Mutating a helical minibinder against ribosome-recycling factor

The target was ribosome-recycling factor from the Terrabacteria group, a protein that helps split bacterial ribosomes after translation. The site had two parts: a greasy helix near the N-terminus, and a patch of strands and loops mixing aromatic and polar side chains.

Target sequence: MNNTAGRKFFSRPFFLLWTLLVGLQSAPVTFAAEPAAKPVTTAADAQASIATVDDLFDEAERRMQKAVETLKQDVASLRVDQASAALVDRITVDYYGTPTPLNQVATISVPEARLLVIQPWDRKLLSDIEKAIRNSALGINPNNDGQVIRLAIPPFTEERRRELVKTLHKKLDEHKVVVRNVRRNVQDNLQDRVKKKEVSEDELKRSTERLQKLTDRYIEEMNKIGQAKEKEIL

Starting binder, 71 residues in three helices: SNELEKAIKDVVEYLIEELDKLMKGDDEKSKEKRELRRQMLLLLISILQQGKITQEQIQKIQDFQIEIENQ

Predicted complex (target, then binder):
Amino acid sequence: MNNTAGRKFFSRPFFLLWTLLVGLQSAPVTFAAEPAAKPVTTAADAQASIATVDDLFDEAERRMQKAVETLKQDVASLRVDQASAALVDRITVDYYGTPTPLNQVATISVPEARLLVIQPWDRKLLSDIEKAIRNSALGINPNNDGQVIRLAIPPFTEERRRELVKTLHKKLDEHKVVVRNVRRNVQDNLQDRVKKKEVSEDELKRSTERLQKLTDRYIEEMNKIGQAKEKEIL
Amino acid sequence: SNELEKAIKDVVEYLIEELDKLMKGDDEKSKEKRELRRQMLLLLISILQQGKITQEQIQKIQDFQIEIENQ
Repeated sequence: MNNTAGRKFFSRPFFLLWTLLVGLQSAPVTFAAEPAAKPVTTAADAQASIATVDDLFDEAERRMQKAVETLKQDVASLRVDQASAALVDRITVDYYGTPTPLNQVATISVPEARLLVIQPWDRKLLSDIEKAIRNSALGINPNNDGQVIRLAIPPFTEERRRELVKTLHKKLDEHKVVVRNVRRNVQDNLQDRVKKKEVSEDELKRSTERLQKLTDRYIEEMNKIGQAKEKEIL
Repeated sequence: SNELEKAIKDVVEYLIEELDKLMKGDDEKSKEKRELRRQMLLLLISILQQGKITQEQIQKIQDFQIEIENQ
């Protein structure tokens, strides 16, 4: 490291940053890697090790819970007229000669459900950001107060809201089908066990009632998720 | 950690001032000087947004500092 031609140093900020960084290079880079405790029990082939009716129901419940979790993710991906940083992900500004993504030059925050606030690190970008938003397909008129850019997200039209509700109901029905398919697979397995005399007719009757109660619980949870999202859309 | 954050912020402001001065040049050397400083600036801003710094980022900052000093 020999940065010497002309040698009058030296931007004081560069020197201070350099000295602090040299001190950090001596430190170990262990920022909270938490080792997970490992249970050593191999999950013996879960499919091949479904030996009891209780094991069958445990697997069924895991699959139904997964369907609920997947529904939550799909429902969350349905965009409503709420502000999020994702609305401006594609916007770039020219920063010192190079198109630069907005999130690299500004802090983007959502202080309210329909308000997006953009605070650039360099205040000189405010007018460029305003122009970039105005020229974008976003269709929102930015408000520049000299410190931040504010985007007030207008509500969706009634037609768009109804379209989203139809999409929501379609996704809800699709995930309910997954739950009902799990129920069918378990019922078929129970009937096969009766044919093999591994399960009695009384056990089949009780297990069928248990299966229906399990299925109904997860279907009702899906209904609650759908109702909450429908209320949010409307 | 607070001292590091302040030092990074001071360098960010320094780089912005340098970039403003360099905008007057149209030659290829001025464009290279701007791009190098712009890249360092964006790296520092990303570290401030993350609130932490990795060893890889430390090395990149130091490489930028050396390269800028060699210009």

Structures and binding changes alike were computed by a prediction model, not measured at the bench.

At the start, binder helices 1 and 3 lay against the target helix around F14, L17, W18 and L21. Binder helix 2 and the end of helix 1 covered the other patch, around target Y95, Y96 and W121. A script chose the mutations, and each mutant was built on the running best and compared with it.

The first mutant carried L48I, Q55S, Q62I and I66L, and the modelled interaction got much weaker. Binder L48 had rested on target W121, Q62 and I66 on target W18, and the two glutamines had hydrogen-bonded to the target's L24 backbone and Q25. Serine has a shorter reach and isoleucine's side chain cannot hydrogen-bond, which may have mattered, but the mutant had no reliable pose to inspect. The starting design stayed as the running best.

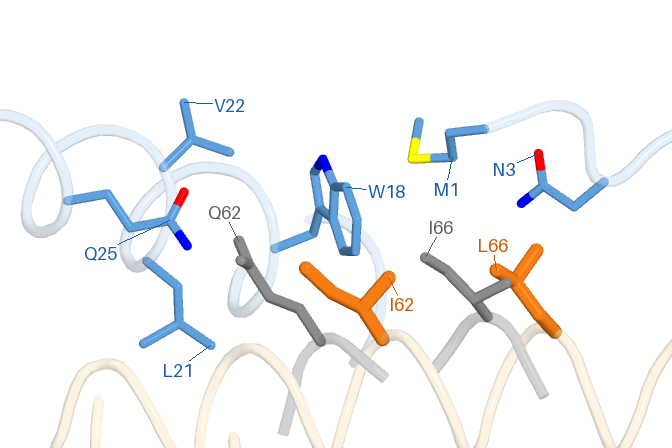
Q62I and I66L laid onto the earlier pose, with old side chains in gray, new ones in orange and target residues, including W18, L21 and Q25, in blue. Each close-up shows one of several predicted models, with close polar atoms joined by dashes; the text counts only contacts that most of the models share.

I16Q, tried alone, was inferior by the score and was dropped. The isoleucine, on binder helix 1, had packed against target D122. Glutamine might seem a natural neighbor for an aspartate, but the binder could no longer be placed with confidence, and the contacts do not explain the loss.

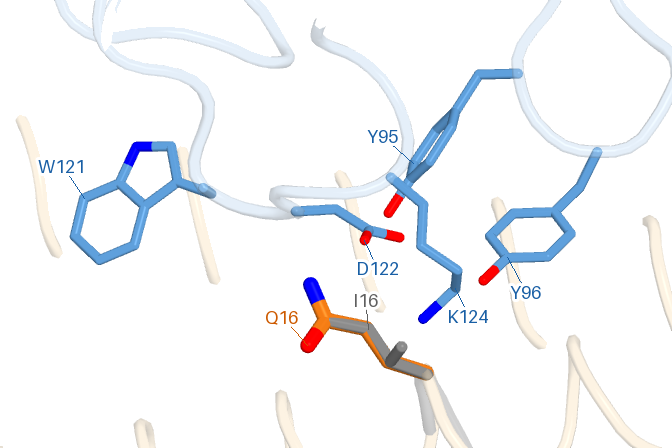
I16Q laid onto the earlier pose, near target Y96, W121, D122 and K124.

Y14M with R38L left predicted binding about the same. Binder M14 kept the tyrosine's contacts with target P13 and F14 but not S11. The pose shifted, however: binder R38 had lain on target Y95, Y96 and T98 and hydrogen-bonded to T100, whereas L38 met target N181 and V182, and binder I16 moved from target D122 to E174 and V177. A similar score can evidently hide a different arrangement. Neither mutation was kept.

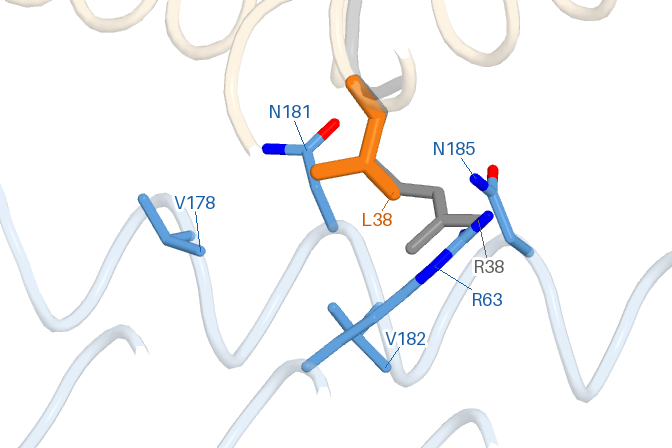
R38L near target V178, N181 and V182, with the old binder laid onto the mutant's pose.

The combination R38Q, L44A, Q65Y and I68Y was predicted to bind far more weakly. It disturbed both parts of the site, replacing the arginine that bonded to target T100 and two helix 3 residues that sat on target F14. Binder L44 had only grazed target L17. Two tyrosines may have crowded the target helix, though no trustworthy pose emerged to show it. The set was discarded.

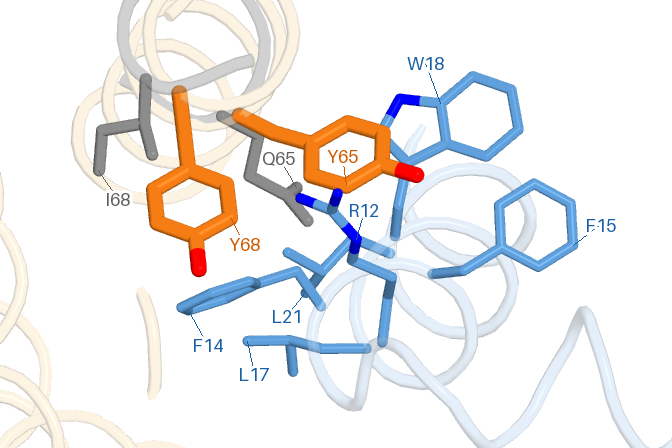
Q65Y and I68Y beside target F14, L17 and W18.

With V11I, E35Q, Q65W and I68M, the modelled interaction got weaker, so the starting design stood. Binder V11, Q65 and I68 had all converged on target F14, and binder E35 had hydrogen-bonded to target T98. Extra bulk around one phenylalanine is a plausible cause, but the new contacts were too uncertain to read.

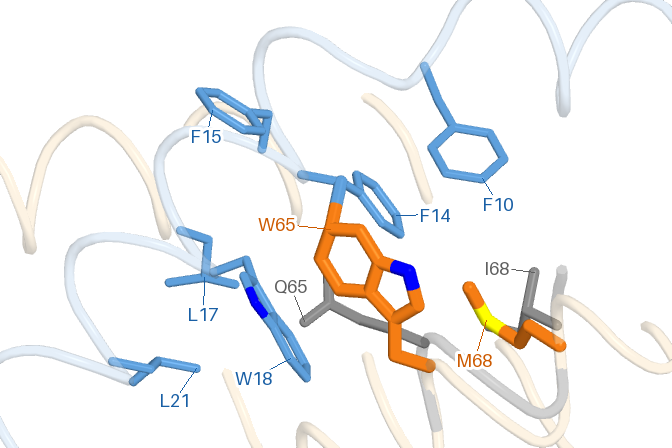
Q65W and I68M with target F10, F14 and W18.

L19I plus E69Q scored as inferior and was set aside. Binder L19 had packed on target Y96, while E69 only brushed target F10. Isoleucine branches closer to the backbone than leucine and might meet the tyrosine ring differently, but without a dependable pose I could not separate the two effects.

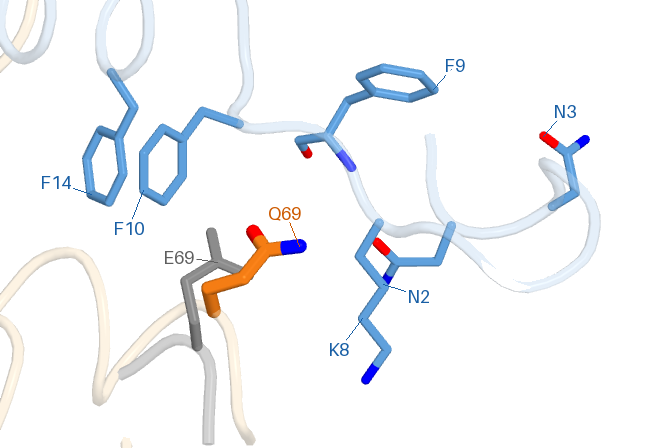
E69Q near target F9, F10 and F14.

I61Y and Q65M came next, and the modelled interaction got much stronger. On binder helix 3, I61 had touched target L17 and L21. The tyrosine kept both, added target W18 and hydrogen-bonded to the backbone of target F14, as binder Q65 had done before. M65 settled against target F10 and W18. Elsewhere, binder I8 gained target L17, while binder L4 and Q62 lost some packing. A flexible, nonpolar methionine probably suits these aromatic surroundings, although neither mutation was tested alone. The pair became the running best.

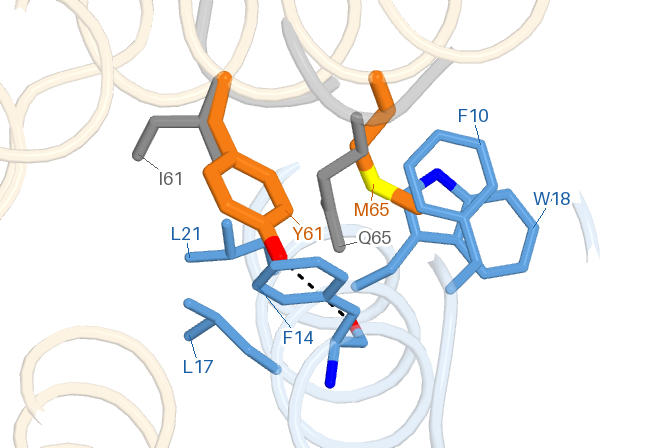
I61Y and Q65M among target F10, F14, L17, W18 and L21.

A mutant with V11W, I45N, Q49F and I68F was far inferior by the score and was not retained. Binder V11 had fitted among target P13, F14 and L17, and binder I68 against target F9 and F10. Binder I45 and Q49 had both touched target W121, with Q49 also bonding to the target backbone at N103 and A106. No convincing pose remained. Oversized rings, lost hydrogen bonds and a polar residue at a greasy contact could each have contributed.

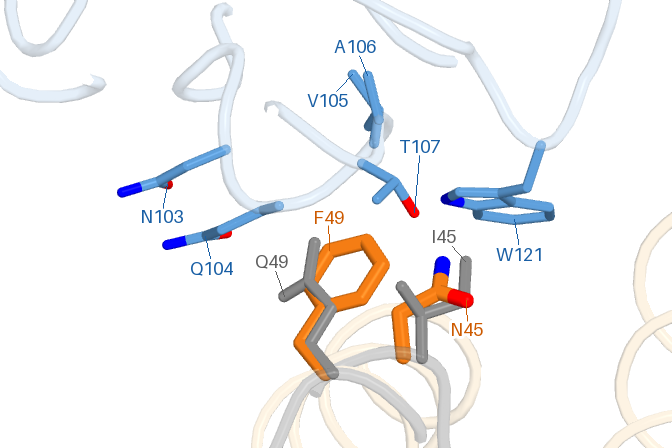
Q49F and I45N near target N103, A106 and W121.

I45F by itself was predicted to bind more tightly. Where the isoleucine on binder helix 2 had reached only target W121, phenylalanine also reached target Y95 and V105. Here the credit belongs to a single mutation, and the likely reason is that the larger ring filled nonpolar space between the target's aromatic residues. It joined the running best.

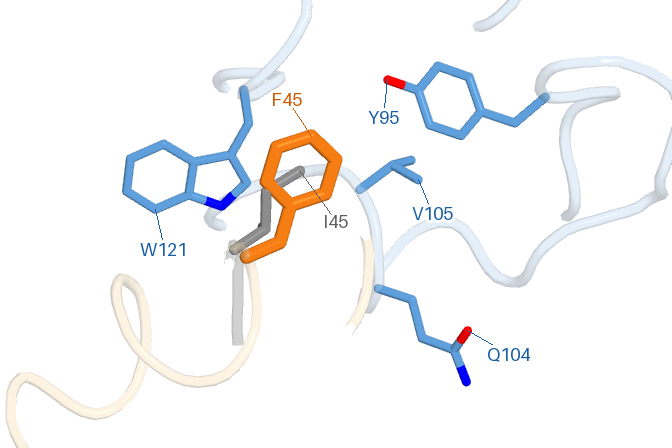
I45F with target Y95, Q104, V105 and W121.

Pairing I8L with L19N made the modelled interaction much weaker, and the pair was rejected. Both sit on binder helix 1, where I8 had touched target L17 and L19 had touched target Y96. A contact with each part of the site was therefore altered at once, and the binder's placement became uncertain.

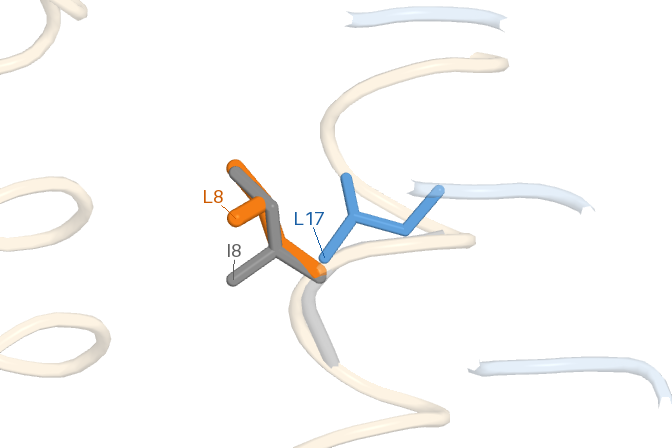
I8L laid onto the earlier pose, next to target L17.

K52S made essentially no difference to the score. Neither lysine nor serine at this binder loop position held a steady contact with the target, which probably explains the tolerance. Binder A7 picked up a contact with target L16, but the running best stayed as it was.

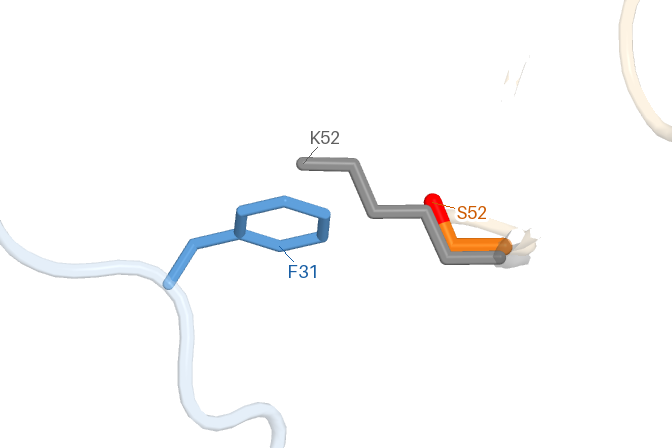
K52S shown with target F31.

E35Y, R37I, L42W and E69W together were predicted to bind much more weakly. Binder E35 had hydrogen-bonded to target T98, binder L42 had nestled among target Y95, T100 and Q104, and binder E69 by now formed a salt bridge with target R7. Binder R37 had no regular partner. Tryptophan cannot keep that salt bridge and may be too big at position 42, though the pose was too doubtful to check. None was carried forward.

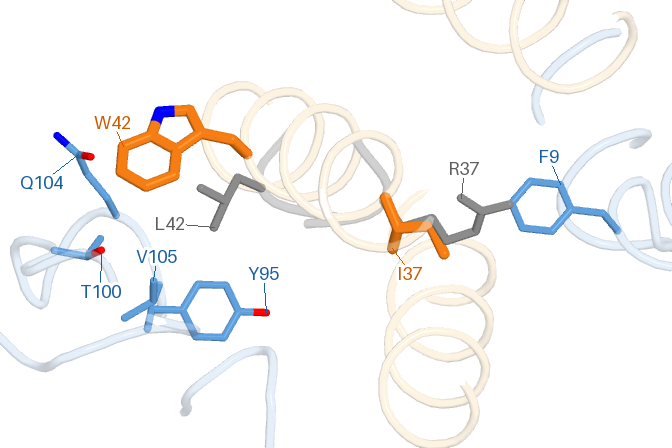
L42W and R37I near target Y95, T100 and Q104.

L19N was then tried alone and was far inferior by the score. Replacing the leucine that lay on target Y96 with a small polar amide left no reliable pose, so this mutation could account for the earlier loss without any help from I8L. In this version of the binder, the leucine's packing apparently mattered, and it stayed.

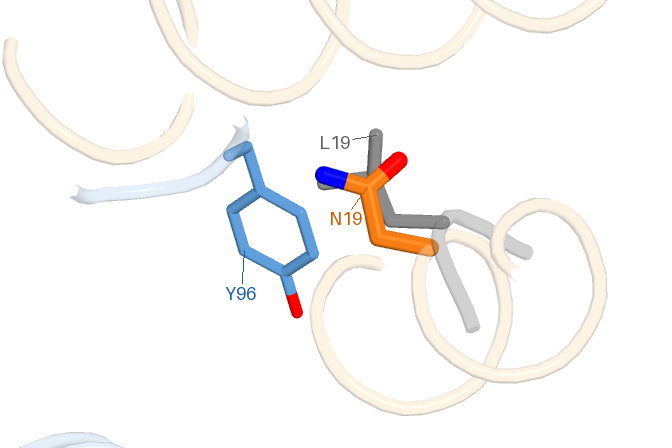
L19N beside target Y96.

For E3V, R37E, L42H and K52D, predicted binding was much weaker, leaving the running best unchanged. Binder E3 had touched target L20 and binder L42 had packed around target Y95, while the other two had no lasting contacts. The mutant could not be placed reliably. Suspicion falls on the more polar histidine at 42, but two charge reversals could also have unsettled the binder.

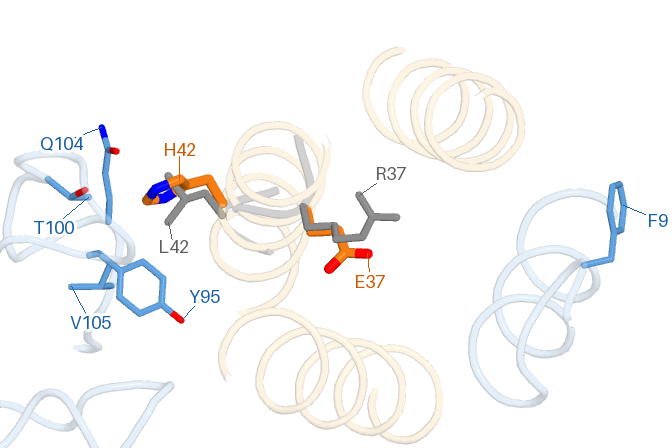
L42H and R37E with target Y95, T100 and Q104.

The next mutant combined I16K, L19N, Q50N and Y61V, and the modelled interaction got stronger. Binder K16 still packed on target D122, as isoleucine had, but also hydrogen-bonded to the backbone of target W121 and, through its own backbone, to target Y96. Binder N19 stayed against target Y96, now joined by binder L41. Position 50 had no steady contact before or after. Binder V61 kept only target L21, and F45 lost target V105, while binder Q55 bonded to the target's L24 backbone and Q62 regained target L21.

So a mutation that was very costly alone was accommodated in company. Perhaps the hydrogen bonds around K16 held that end of helix 1 in a way that suited asparagine, but no mutant isolated this. All four mutations entered the running best.

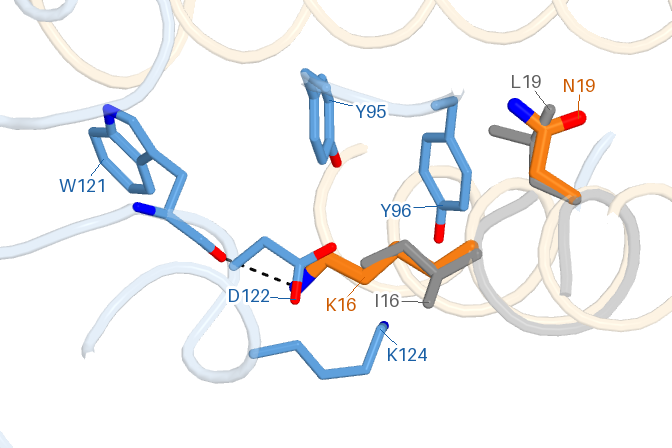
I16K and L19N near target Y96, W121, D122 and K124.

N19L with L48F was predicted to bind more weakly and was not adopted. The restored leucine still touched target Y96, and phenylalanine took over the contact with target W121. However, binder K16 lost its hydrogen bonds to those same target residues, and binder L41 came away from target Y96. That supports a role for the K16 bonds, though either mutation could have disrupted them.

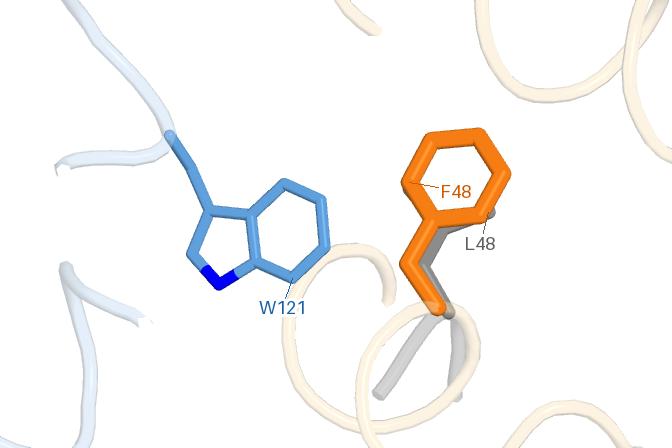
L48F against target W121.

Y14F left the modelled interaction about level. The binder's new phenylalanine covered target S11, P13 and F14 just as the tyrosine had, suggesting that the hydroxyl added little. The running best kept its tyrosine.

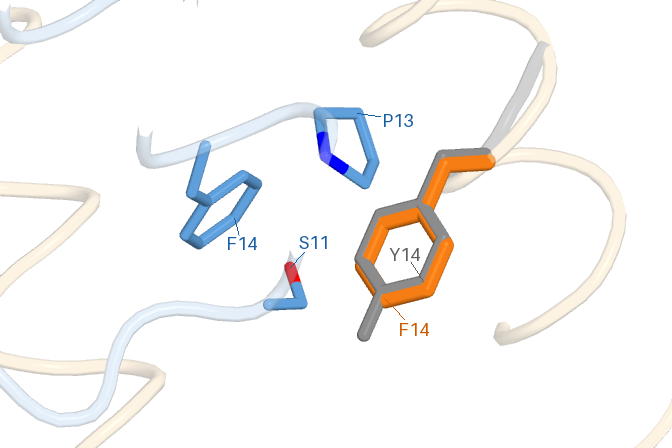
Binder mutation Y14F beside target S11, P13 and F14.

D10L and R38Y gave a mutant that was far inferior by the score. Binder position 10 only skimmed the target either way. Y38 kept the arginine's contacts with target Y95 and T98 and a hydrogen bond to T100, but lost target Y96. Nearby, binder E35 lost its bond to target T98, and binder L42 lost target Y95 and T100. The rigid ring may have displaced its neighbors on helix 2, although D10L cannot be excluded. Both were dropped.

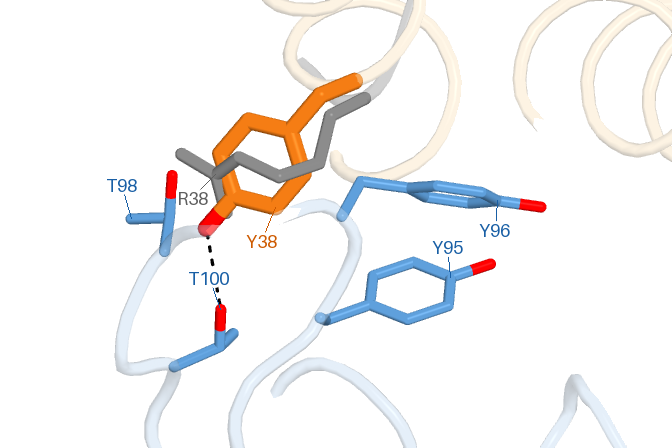
R38Y with target Y95, Y96, T98 and T100.

The best design overall was thus the one produced by I16K, L19N, Q50N and Y61V. Relative to the start it carried I16K, L19N, I45F, Q50N, I61V and Q65M, and it was predicted to bind far more tightly, with a confidently modelled interface.

Final sequence: SNELEKAIKDVVEYLKEENDKLMKGDDEKSKEKRELRRQMLLLLFSILQNGKITQEQIQKVQDFMIEIENQ

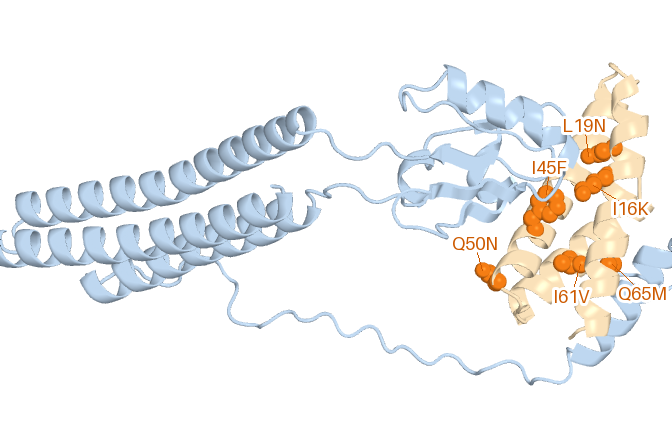
The whole final complex, with the target in pale blue, the binder in pale orange and side chains that differ from the start as orange spheres.

For this target, the predictions favored a binder that covered both parts of the site. Against target F14, L17, W18 and L21, they favored mostly nonpolar side chains of moderate size, such as binder I8, V11, M65 and I68. Binder position 61 worked as tyrosine or valine in different settings, and position 14 accepted phenylalanine. Mutants with aromatic rings at binder positions 11, 65 or 68 all scored lower, though always with other mutations present.

Against target Y95, Y96 and W121, the predictions favored phenylalanine at binder position 45, the only gain traced to a single mutation. They also favored keeping binder E35 and R38 for hydrogen bonding and L42 and L48 for packing, on the less direct evidence of combined mutations. Lysine at binder position 16 and asparagine at 19 did well as part of a set, whereas glutamine at 16, or asparagine at 19 alone, were changes to avoid. More generally, the predictions favored extra bulk where it reached new nonpolar surface without costing the surrounding hydrogen bonds.